Biochemist: The target is a polymerase beta nucleotidyltransferase domain-containing protein from Bacteroidales.

Target sequence: MYGLTDNELEKLCNLFRKHEEIEQAVLYGSRAKGNFKPFSDIDITLMGDRLTYNTLSSLSDEIDDLLLPYSVDLSIYGKLKNADLLEHIHRMGIPIFSRPSN

Starting minibinder: GLQEFLREFARLLAEYLGIEQEEVLRAQRKRLARLMRLAKRRGTSAAPLFAQYALNVARAEGPPLSPEEERELKRRASRLVAEEEAAAQ

Predicted complex (target, then binder):
């Protein structure tokens, strides 16, 4: 699915779940468009009002331990400024993790 | 050293992926270097990590491998790491 196995997606989601500040994770880029190539990055933007760059740093280290054969590029959605990128995420983004509201 | 190791590891991956070494090296250089540094910082042996990583890459990007071929890839990856670690001593 999106060039990832179900097991790989579940491992990523387990890491997202551990960080309470992550409310949603959205896949975008070539994998969301379905035109990815070998070694394409996995582009994920995170949503949540309490996200910090320390969150990204910790999560990046944890993702490295998964030994995924691809690079995962993490960003904080609320800090993105590029209008074309934001439009792409809105149009083509695929939610891969959402924290239950209650 | 590290740069020679990265080239040799990329050559190993290229063999199993059926593509050019330079394409693998371009795609993988930073990830491999980061993996080596993380293994050293955490005080764990790097060989099992690189062996599993090689298998993950081959499964994701290469033709299907038999169980014996997978075991051989892991052995070869482990050997390259062990040789690099010994040379660094």
């Amino acid at each position: 699915m999106y060039g990832l196995t179900d097991n790989e997606l579940e491992k990523l989601c387990n890491l997202f779940r551990k960080h309470e500040e992550i409310e949603q994770a959205v896949l975008y880029g070539s994998r969301a468009k379905g035109n990815f190539k070998p070694f394409s990055d996995i582009d994920i933007t995170l949503m949540g009002d309490r996200l910090t760059y320390n969150t990204l740093s910790s999560l990046s280290d944890e993702i490295d331990d998964l030994l995924l054969p691809y690079s995962v590029d993490l960003s904080i959605y609320g800090k993105l400024k590029n209008a074309d990128l934001l439009e792409h995420i809105h149009r083509m983004g695929i939610p891969i993790f959402s924290r239950p509201s209650n | 050293g590290l740069q020679e190791f990265l080239r040799e590891f990329a050559r190993l991956l290229a063999e199993y992926l059926g593509i050019e070494q330079e394409e693998v090296l371009r795609a993988q250089r930073k990830r491999l270097a980061r993996l080596m540094r993380l293994a050293k910082r955490r005080g764990t042996s790097a060989a099992p990590l690189f062996a599993q990583y090689a298998l993950n890459v081959a499964r994701a990007e290469g033709p299907p491998l038999s169980p014996e071929e997978e075991r051989e890839l892991k052995r070869r990856a482990s050997r390259l790491v062990a040789e690099e670690e010994a040379a660094a001593q």

Structural biologist: Every structure and every verdict on binding here comes from prediction, not measurement.

Biochemist: What happens with binder swaps L35D in helix 2 and N56Y in helix 3?

Structural biologist: The variant is less likely to bind, by the model. Binder N56 hydrogen-bonds to the backbone of target L67, which binder L35 grazes. The variant cannot be placed reliably, and neither swap can be singled out.

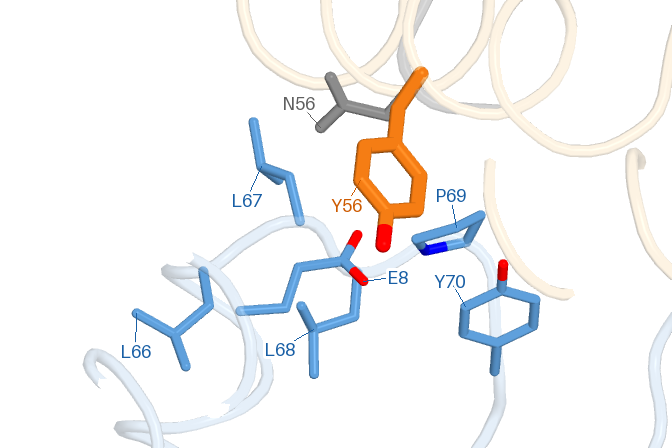
N56Y overlaid on the parent's pose, with the old side chain gray, the new one orange, and target residues including L67, P69 and Y70 blue. Throughout, dashed lines are the polar contacts of just the one model drawn; the description keeps to bonds found in a majority of the models.

Biochemist: And N56M alone?

Structural biologist: The model makes binding much less likely and finds no dependable pose. Methionine lacks asparagine's amide, so losing the hydrogen bond to target L67 is a plausible cause.

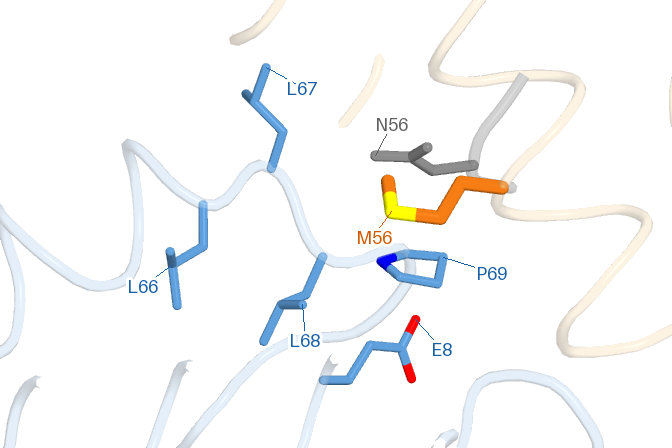
N56M beside target E8 and L66 through P69.

Biochemist: What about R31A in helix 2 with E61F in helix 3?

Structural biologist: This variant is much more likely to bind, by the model, and becomes the parent sequence. Binder E61 touches target P38 and F39 and hydrogen-bonds to the F39 backbone. F61 gives up that bond but also reaches target P69 and Y70, a patch of rings that probably suits phenylalanine. Binder A31 loses the arginine's contact with Y70.

The pose shifts too: binder L13 meets target F39, and binder L17 and I19 meet target P38, while binder R34 loses its salt bridge to target D64. The credit belongs to the pair.

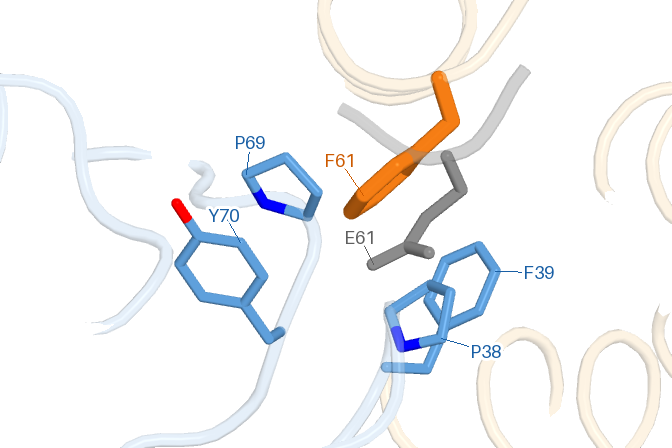
E61F among target P38, F39, P69 and Y70.

Biochemist: How does A51G in helix 3 fare?

Structural biologist: Predicted binding is about unchanged, so the parent sequence stays. Neither residue consistently touches the target, and changes elsewhere, including binder L49 meeting target L67 and binder L13 leaving target F39, have little net effect.

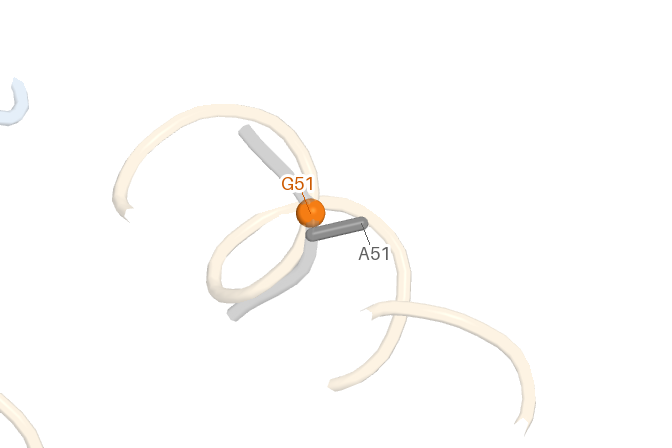
A51G, with no target residue near enough to draw.

Biochemist: What do E23F and R34L, both in helix 2, do?

Structural biologist: They leave the design much less likely to bind, by the model. Binder E23 rests against target K37, whereas F23 has no lasting partner. Binder L34 still touches target D64 but cannot make arginine's hydrogen bonds to target S71 and the L68 backbone. Either loss could matter.

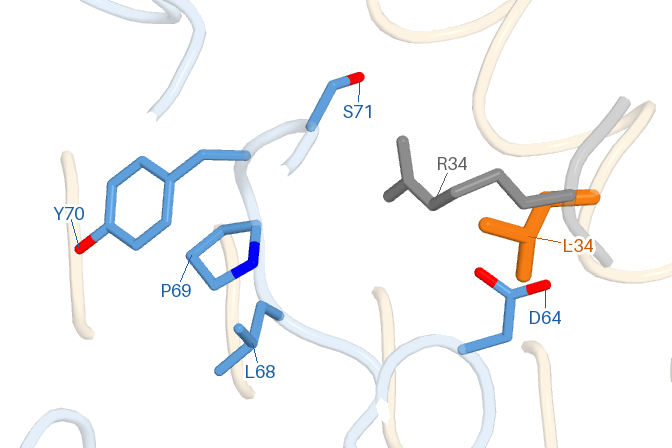
R34L near target D64, L68 and S71.

Biochemist: And E20D, in the loop after the binder's first helix?

Structural biologist: The model rates binding about as likely as before, and E20 stays. Neither acid holds a contact with the target, which may explain why shortening the side chain matters little.

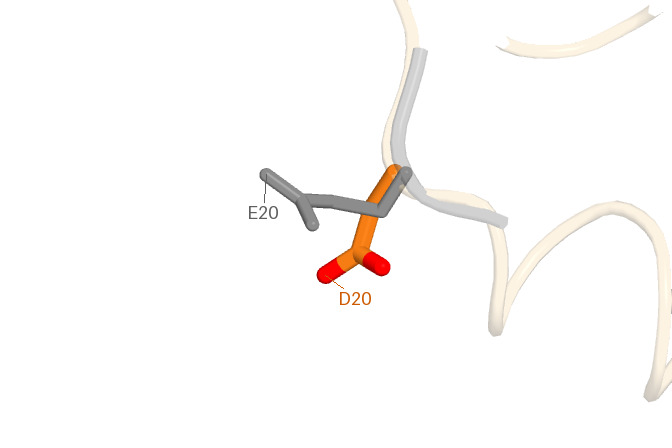
E20D, with no target residue within drawing distance.

Biochemist: Suppose we combine V24A in helix 2 with A60P in helix 3?

Structural biologist: Binding becomes much less likely in the prediction. In the parent sequence, binder V24 lies against target F39 and binder A60 brushes target P69; the variant's placement is uncertain. Alanine offers less nonpolar surface and proline can disrupt a helix, but their effects aren't separated here.

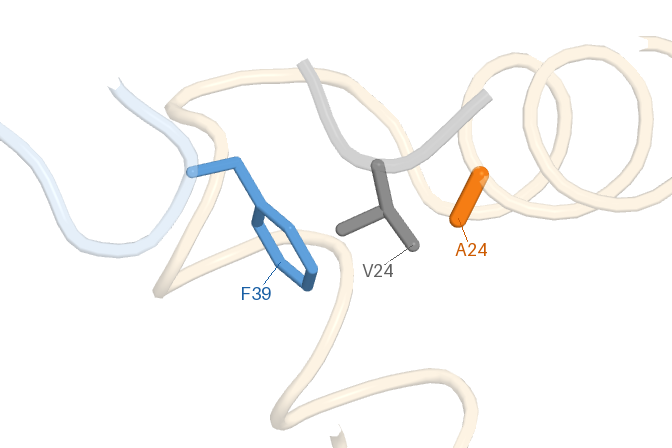
V24A overlaid on the parent's pose, beside target F39.

Biochemist: What about A60K?

Structural biologist: By the model, it is more likely to bind, and it becomes the parent sequence. Where alanine only skims target P69, lysine lies along P69 and Y70, hydrogen-bonds to Y70 and forms a salt bridge with target E8. Its long carbon chain and charged tip seem to suit rings with an acid nearby. Binder R34 also regains its salt bridge to target D64.

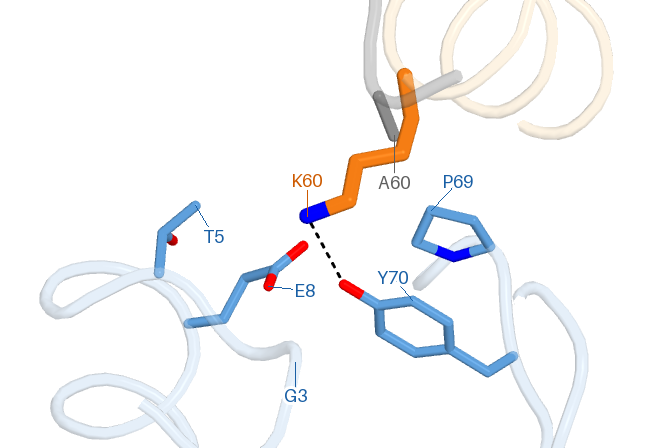
A60K with target E8, P69 and Y70.

Biochemist: How does V57K in helix 3 turn out?

Structural biologist: That variant is predicted to be much less likely to bind. Like valine, the lysine touches target F39 and P69. It adds a hydrogen bond to the P69 backbone, while binder K60 loses its bond to target Y70. I suspect that placing a charge against this nonpolar patch is costly.

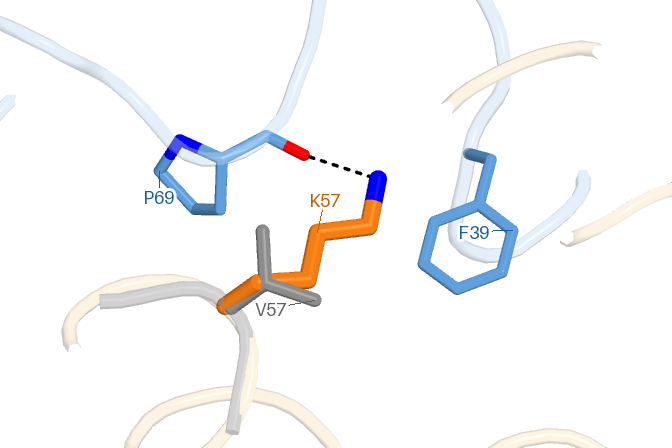
V57K beside target F39 and P69.

Biochemist: And A31Q, back in helix 2?

Structural biologist: The model finds it more likely to bind, so Q31 joins the parent sequence. Alanine has no regular partner, while glutamine reaches far enough to hydrogen-bond to target S71. Binder R34 trades its own S71 bond for one to the target V72 backbone, and binder K30 and R34 both gain salt bridges to target D73. The benefit may come from this whole rearranged network.

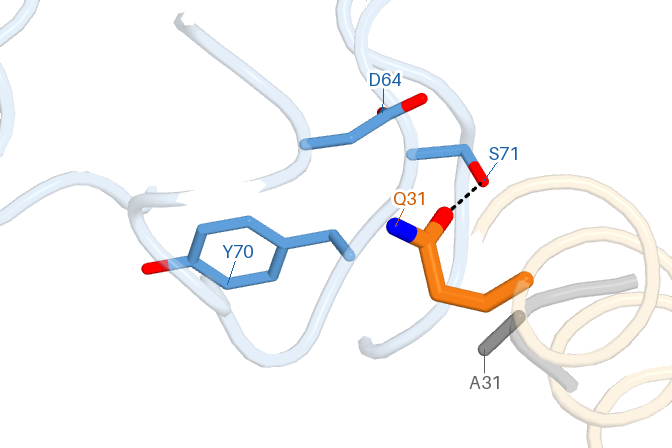
A31Q near target D64, Y70 and S71.

Biochemist: What does F61W do?

Structural biologist: It makes binding less likely, by the model. Tryptophan touches the same target residues as phenylalanine, P38, F39, P69 and Y70, so the contacts don't explain the drop.

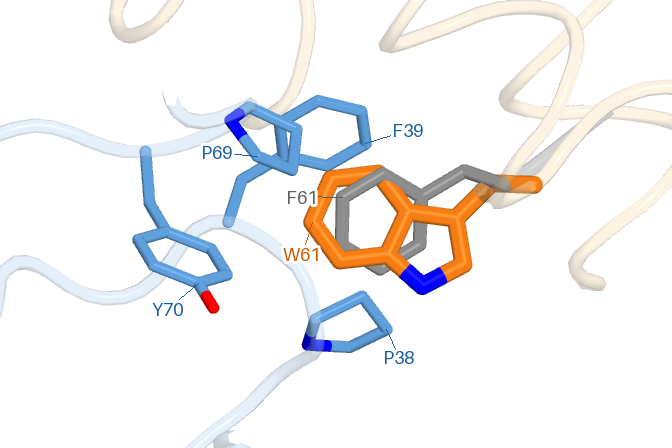
F61W among target P38, F39, P69 and Y70.

Biochemist: How about K30R in helix 2?

Structural biologist: The prediction is that it is less likely to bind. Binder K30 pairs with target D41 and D73 and leans on target S71; arginine keeps only the D41 salt bridge. Binder R34 also loses its links to target V72 and D73. The charge is unchanged, so side-chain shape probably matters.

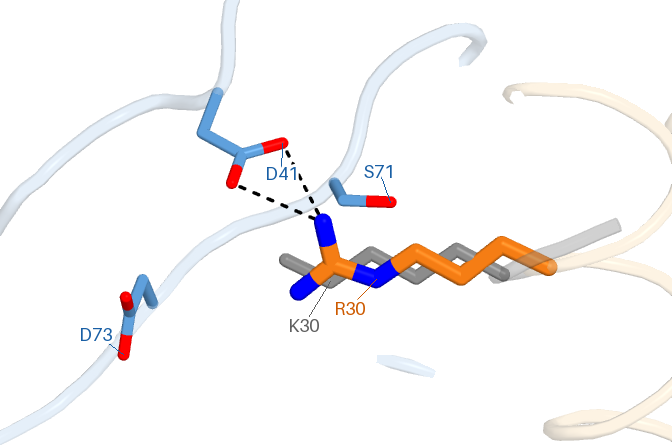
K30R with target D41, S71 and D73.

Biochemist: And K30R together with K60I?

Structural biologist: That pair is much less likely to bind, by the model. Binder R30 now just grazes target F39 and S71, and binder R34 again loses target V72 and D73. In the current parent sequence, K60 lies against target P69 and Y70 without its earlier polar bonds; I60 touches target E8 and P69 instead. The drop exceeds that of K30R alone, suggesting that isoleucine adds a cost, perhaps by leaving Y70.

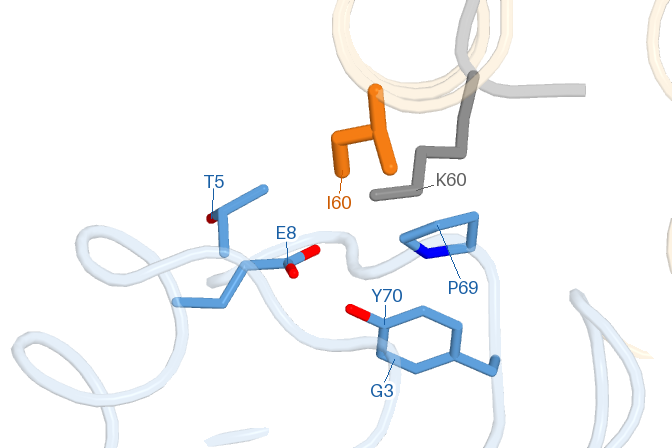
K60I near target E8, P69 and Y70.

Biochemist: What comes of V24I with K30H?

Structural biologist: The modelled chance of binding falls sharply. Binder I24 keeps valine's contact with target F39, but H30 loses the salt bridges to target D41 and D73 and scarcely reaches S71. Binder R34's links to target V72 and D73 go too. The shorter, mostly neutral histidine is the likelier cause, though it isn't tested alone.

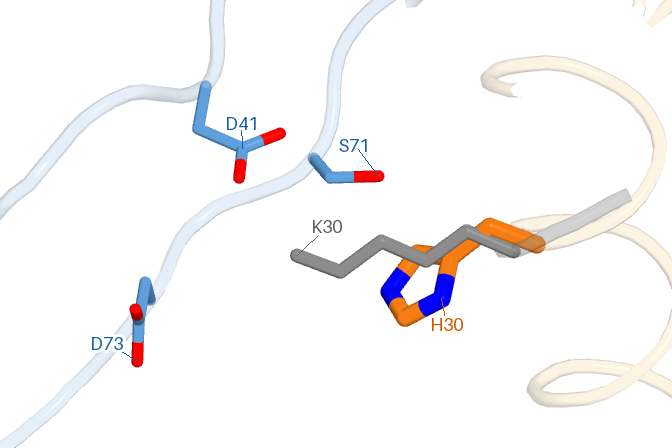
K30H beside target D41, S71 and D73.

Biochemist: And L35R in helix 2?

Structural biologist: Much less likely to bind, the model says. Leucine nestles against target D64 and L67, while arginine instead hydrogen-bonds to the D64 backbone. Binder R34 loses its bond to target V72, and binder E23 its salt bridge to target K37. The new bond apparently cannot replace leucine's nonpolar fit.

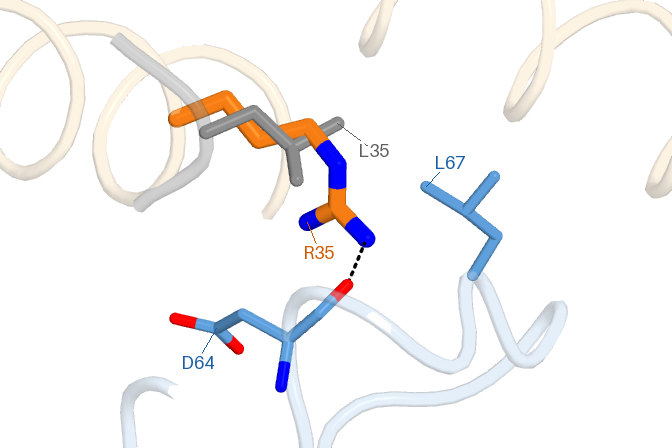
L35R with target D64 and L67.

Biochemist: What about I19W in the loop after helix 1, with R42H in helix 2?

Structural biologist: The model judges this variant much less likely to bind. Binder I19 sits against target P38 and F39, and binder R42 forms a salt bridge with target D65. With no trustworthy pose for the variant, crowding by tryptophan and loss of charge are only possibilities.

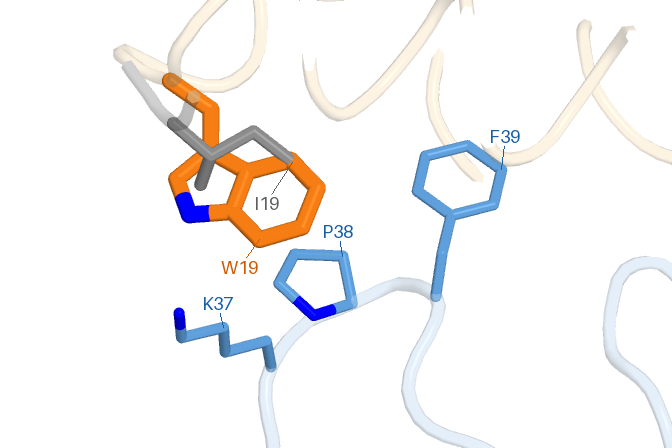
I19W near target K37, P38 and F39.

Biochemist: Which design comes out best overall?

Structural biologist: The one carrying R31Q, A60K and E61F relative to the start. It is predicted to be much more likely to bind, with a confidently modelled interface.

Final sequence: GLQEFLREFARLLAEYLGIEQEEVLRAQRKQLARLMRLAKRRGTSAAPLFAQYALNVARKFGPPLSPEEERELKRRASRLVAEEEAAAQ

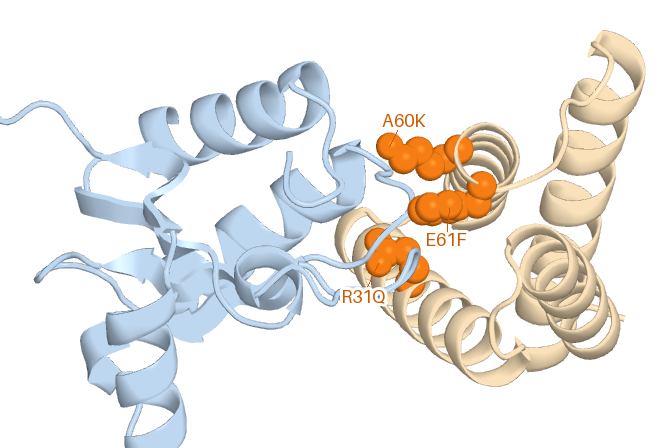
The final complex, with the target pale blue, the binder pale orange and side chains that differ from the start as orange spheres.

Biochemist: So what does this target want from a binder?

Structural biologist: The predictions favor nonpolar cover over target P38, F39, P69 and Y70, supplied by binder L17, I19, V24, A27, Y53, V57 and F61, with K60 alongside. At target L67, they favor leucine at binder position 35 and a backbone hydrogen bond from binder N56.

They also favor positive charges along helix 2 facing the target's acids: binder K30 to D41 and D73, R34 to D64 and D73, R41 to D61, and R42 to D65. Binder Q31 adds a hydrogen bond to target S71, and binder E23 pairs with target K37.

In the binder, the model argues against charge at 35 or 57, replacing N56, and even the conservative-looking K30R and F61W. Proline at 60, leucine at 34 and tryptophan at 19 are suspect too, though each appears only alongside another swap.